# Editing a minibinder against a Pyrobaculum glycosyltransferase

The target is a glycosyltransferase from Pyrobaculum, or possibly one domain of it: MSSYVIVGYSGGGEPYHGIDTLMYAFSLLERRRRDVFLVVQTWGGSDRILMLIKRLGLKRVAVLPPAPVFNDPLRLSFLRASSVLVNTASKVPGIYLAERTTTYWYMSAGRPIVAEATPGVRGVLKHGLSALFVPLGDVKSLAKAIEEVIDDSSFARRLGDNARRLAEEEYNWGGKLGRRARVLFSSLFE

The starting design is a 64-residue minibinder: MPKRMTKEELIEFIEKYNSEVKKALEEKGGIKVRVGDDEYIGYKSDLIDVFEYNDKFLDKFRRE

All structures and outcomes here are computed, and none has been measured experimentally.

## Round 1

What happens with M5→E, Y17→G, K32→I and Y53→I together? Binder M5 and K32 pair backbones with target Y4 and V69. Binder Y17 hydrogen-bonds to target Q41, P65 and A67, while binder Y53 lies against target L50, I53 and V63.

The variant scores far below the start, and its position on the target becomes uncertain. Losing both tyrosines is a plausible cause, though the edits cannot be separated.

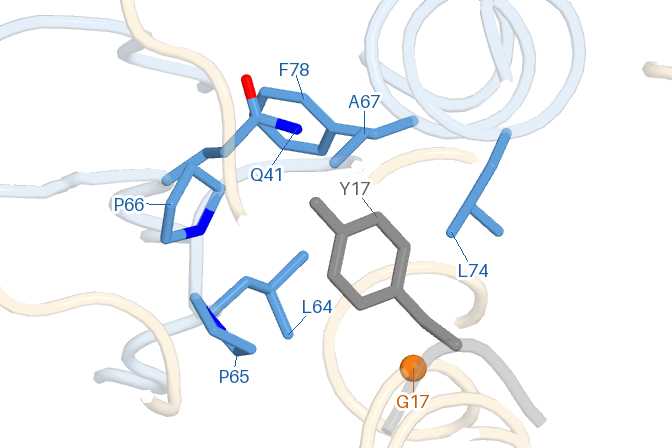
Y17→G overlaid on the earlier pose near target Q41, P65 and L74, with the old side chain gray, the new orange and target residues blue. Here and below, any dashes link polar atoms that lie close in one sampled model; the text goes by what most predictions agree on, which may be fewer bonds.

## Round 2

Binder L47, in helix 2, rests on target P65. How does L47→F fare?

It gives a better predicted binder and becomes the running best. F47 covers both P65 and P66 of the target, probably because a flat aromatic face fits well against proline rings.

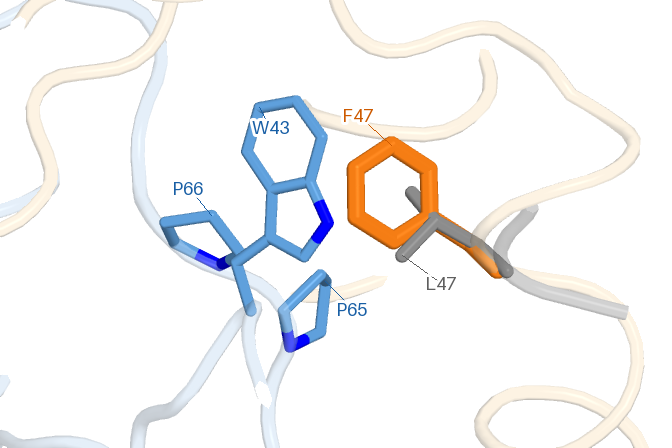
L47→F beside target W43, P65 and P66.

## Round 3

Binder K3, in the opening loop, touches target A81 and bonds through its backbone to S83. Does reversing its charge with K3→D matter?

The score hardly moves, so K3 stays. D3 keeps the backbone bond and forms a salt bridge with target R111, but leaves A81. Water may compete with that charge pair, limiting its value.

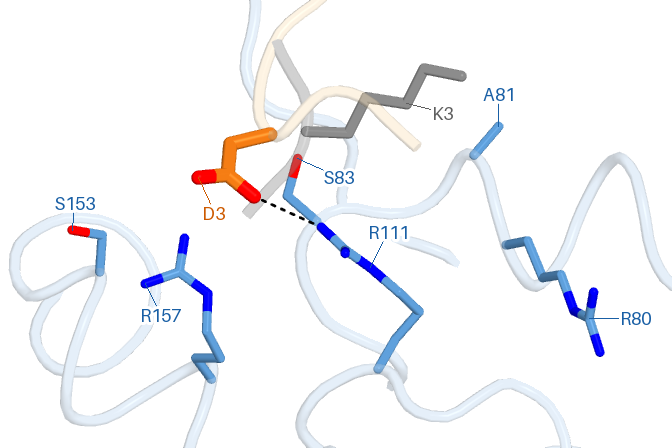
K3→D near target A81, S83 and R111.

## Round 4

What about L10→V, K32→E, Y40→L and F61→S? Binder L10 and F61 both meet target Y4 and F37, binder K32 pairs with target V69, and binder Y40 leans on target W43.

This is a poorer predicted binder than the running best. E32 preserves the pairing, but V10 reaches only F37, and L40 and S61 make no lasting contact. Thinner coverage of the target's aromatic rings may be responsible.

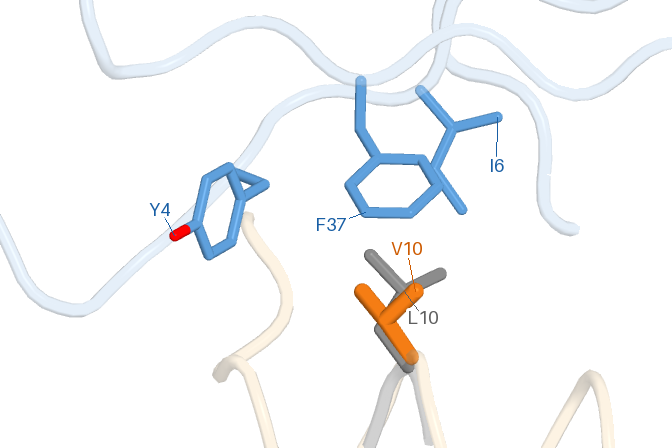
L10→V with target Y4, I6 and F37.

## Round 5

How do K3→R, F13→M, I14→L and R34→H combine? Binder K3 touches target A81 and S83. In helix 1, F13 covers target S77, F78 and A81, and I14 meets target F37 and A62. Binder R34 lies on target V69, near the like-charged R75.

The variant scores about level and is set aside. M13 only grazes the target and R3 sits by its positive R111, while L14 adds target V39 and L64 and H34 removes a repulsion. Gains and losses may cancel.

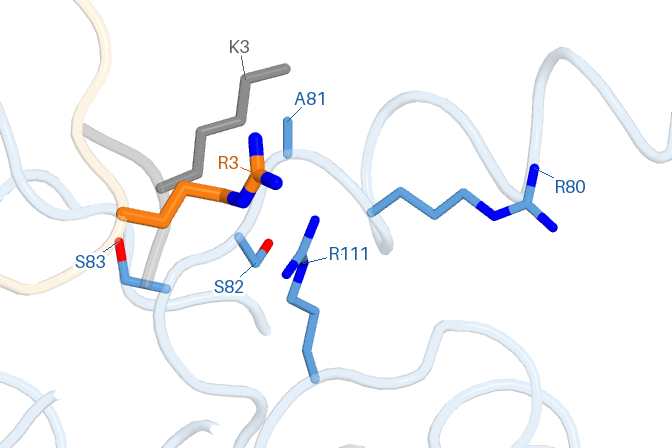
K3→R near target A81, S83 and R111.

## Round 6

Binder Y40, in strand 2, leans on target W43. What does removing its hydroxyl with Y40→F do?

Predicted binding is essentially unchanged, and Y40 stays. F40 merely brushes W43, suggesting that this contact contributes little.

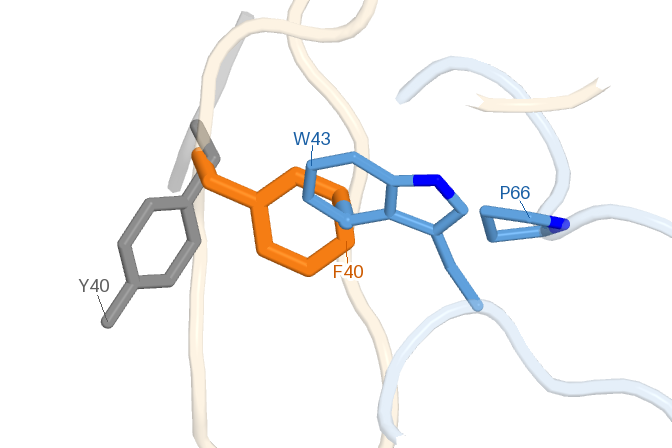
Y40→F beside target W43 and P66.

## Round 7

Binder D49, in helix 2, just grazes target L50. Does D49→S make a difference?

It scores alongside the running best and is not kept. S49 hydrogen-bonds to target D47, perhaps gaining little over the bonds both could make with water.

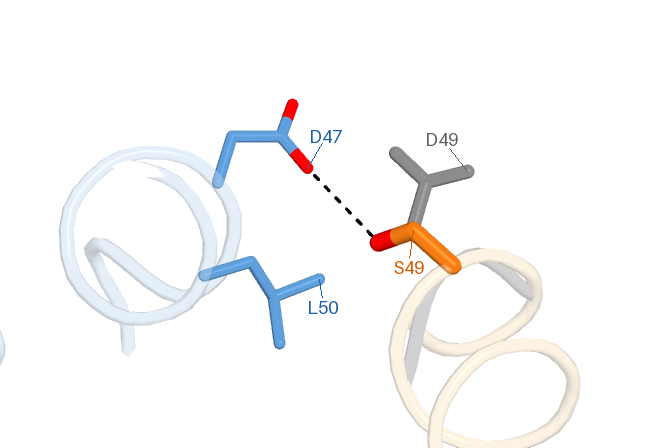
D49→S near target D47 and L50.

## Round 8

Binder Y53 sits against target L50, I53, V61 and V63, and hydrogen-bonds to the V61 backbone. What follows from Y53→K?

The design drops below the running best. K53 retains only L50, and binder I14 loses target F37 and A62. A flexible, charged chain probably cannot replace a broad ring on this nonpolar patch.

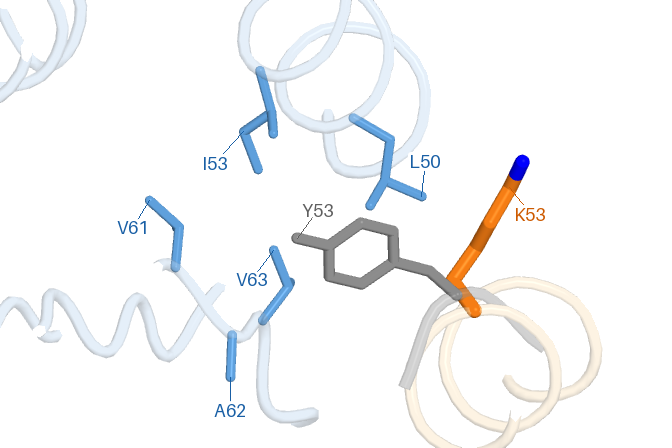
Y53→K among target L50, I53, V61 and V63.

## Round 9

Binder L10 nestles among target Y4, I6 and F37. What does L10→V do alone?

The two designs score much the same, so L10 remains. V10 loses I6 but holds both rings, which apparently suffices. This edit alone therefore does not explain round 4.

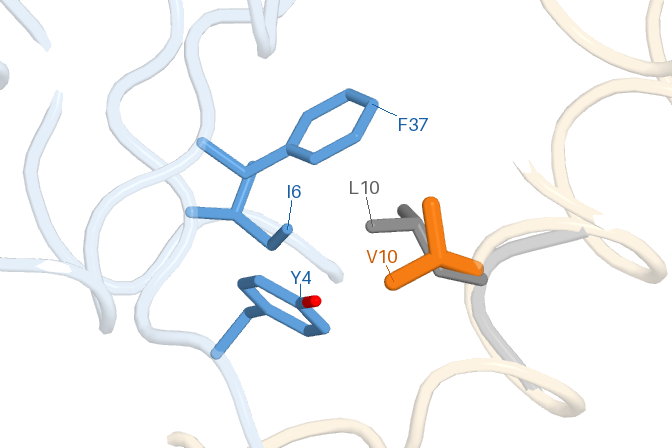
L10→V with target Y4, I6 and F37.

## Round 10

Binder F61, late in helix 2, also meets target Y4 and F37. How does F61→D compare?

The result is a poorer predicted binder. D61 has no persistent contact, and binder I14 slips off target F37. A small charged group seems ill suited to these rings, and losing F61 may also account for round 4.

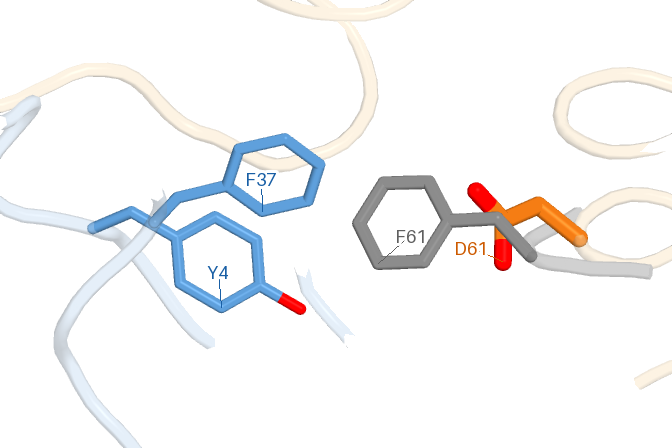
F61→D beside target Y4 and F37.

## Round 11

What comes of E20→R, A24→Q, I41→P and F61→P? Binder E20 rests on target L74, A24 and I41 brush target P68 and W43 respectively, and F61 covers target Y4 and F37.

The combination falls far below the running best. R20 gains a salt bridge with target D72 and Q24 settles on P68, but neither proline holds a contact. Proline lacks a backbone NH and may disturb strand 2 and helix 2, compounding the loss of F61.

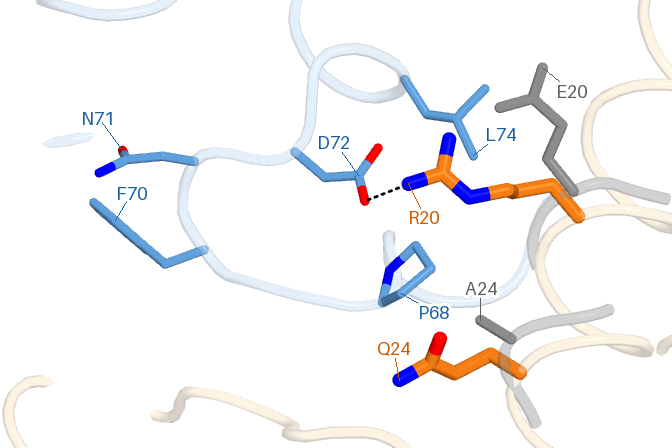
E20→R and A24→Q near target P68, D72 and L74.

## Round 12

Binder I41, in strand 2, scarcely reaches target W43. Will I41→V shift the prediction?

There is no appreciable change, and I41 stays. V41 loses the faint contact, which probably mattered little, while still suiting a strand.

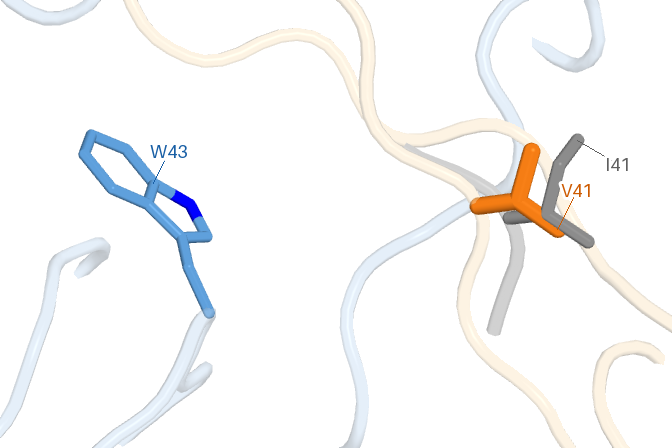
I41→V near target W43.

## Round 13

Binder E20, in helix 1, lies against target L74. What if E20→D shortens it?

The variant ties, roughly, with the running best and is dropped. D20 still touches L74, so the extra length appears unnecessary.

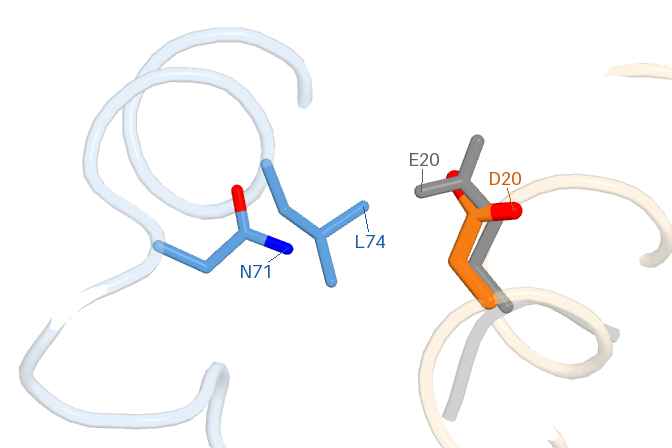
E20→D beside target N71 and L74.

## Round 14

Where do R4→F, N18→M, V21→I and D49→I lead? Binder R4 lies along target S3, Y4 and V5 and forms a salt bridge with target D35. Binder V21 touches target P65, N18 skims target L64 and P65, and D49 skims target L50.

They make a far poorer predicted binder, with no reliable placement on the target. Losing R4's salt bridge could contribute, but no edit can be singled out.

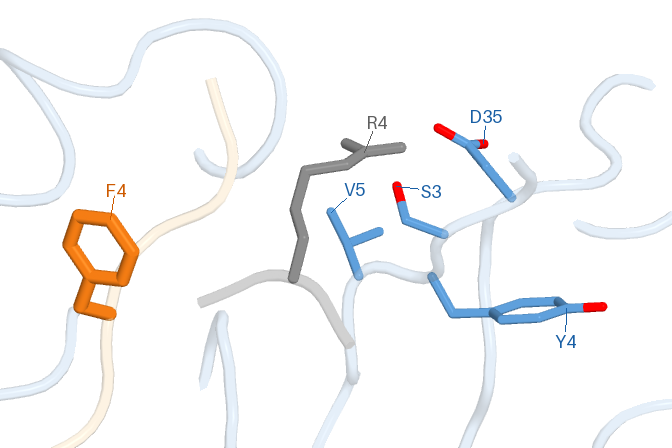
R4→F overlaid on the earlier pose near target S3, Y4, V5 and D35.

## Round 15

What is the effect of M1→I, E20→G, V33→A and F61→E? Binder M1 grazes target S153, E20 touches target L74, V33 meets target W43 and P66, and F61 covers target Y4 and F37.

The score lands far below the running best. I1 gains a backbone bond to S153, but G20 nearly leaves L74, A33 loses W43, and E61 only brushes Y4. Reduced packing, and perhaps a helix loosened by glycine, could explain the drop.

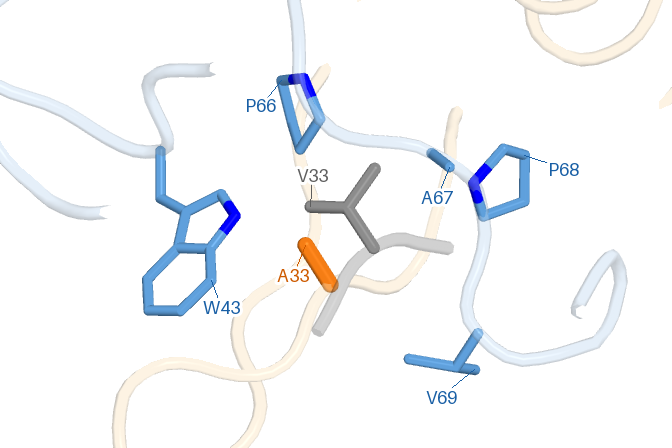
V33→A near target W43, P66 and P68.

## Round 16

Binder F57, in helix 2, contacts target F37, R60 and V61. How does the larger ring of F57→W do?

It scores below the running best. W57 keeps F37, trades R60 and V61 for A62, and hydrogen-bonds to the target's K59 backbone. The contacts do not clearly explain this, though the indole may fit awkwardly.

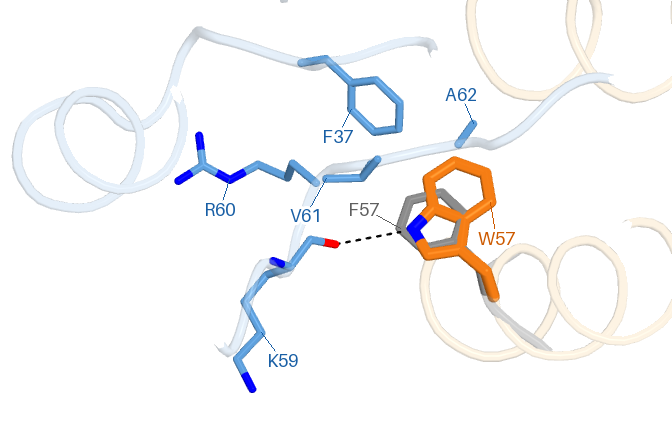
F57→W among target F37, K59, R60, V61 and A62.

## Round 17

How do M5→L, G36→N, Y40→E and V50→I fare together? Binder M5 pairs with target Y4 and touches I6, loop residue G36 skims target T101, Y40 leans on target W43, and V50 sits on target V63 and L64.

The variant scores above the running best, and all four edits are carried forward. L5 preserves the old contacts, while E40 lets go of W43. N36 hydrogen-bonds to W43 and, through its backbone, to T101, and I50 extends to target S46 and P65. The new bonds and fuller packing may both help, but neither is tested alone.

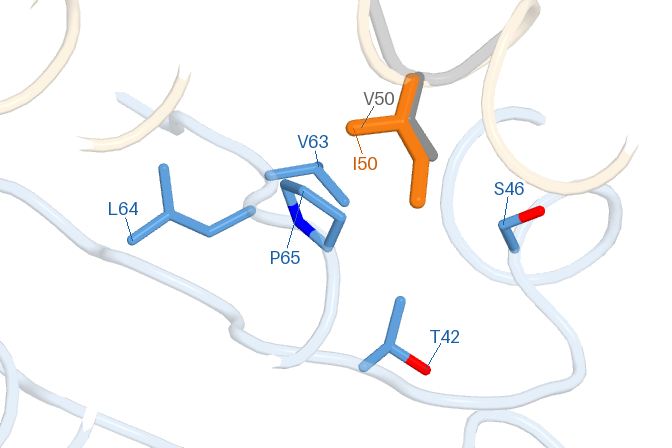
V50→I among target S46, V63, L64 and P65.

## The final design

The overall best carries M5→L, G36→N, Y40→E, L47→F and V50→I. It is a far better predicted binder than the start, with a confidently modelled interface: MPKRLTKEELIEFIEKYNSEVKKALEEKGGIKVRVNDDEEIGYKSDFIDIFEYNDKFLDKFRRE

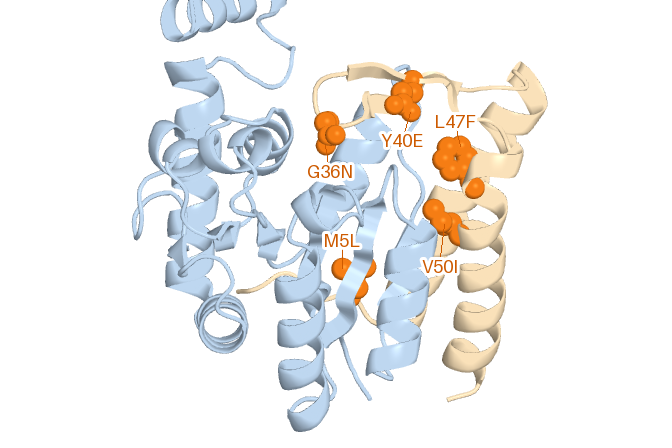
The final complex, with the target pale blue, the binder pale orange and the changed side chains as orange spheres.

## What this target wants

The predictions favor nonpolar coverage of the target's V61–P66 stretch and of Y4 and F37. Single edits support phenylalanine at binder positions 47, 57 and 61 and tyrosine at 53. Binder L10 and I14 add aliphatic packing around target F37, and valine also serves at 10.

Other features are modelled but never isolated. Binder Y17 combines packing with hydrogen bonds, R4 pairs with target D35, and positions 5 and 32 bond backbone to backbone. N36 and I50 arrive as part of a favorable group.

Binder positions 3, 20, 40, 41 and 49 tolerate the single edits tried, and a new salt bridge or hydrogen bond need not raise the score. The predictions argue against lysine at 53, tryptophan at 57 and aspartate at 61, where every replacement appears in a poorer predicted binder. Glycine or proline within helices and strands also warrants caution, though that evidence comes only from combined edits.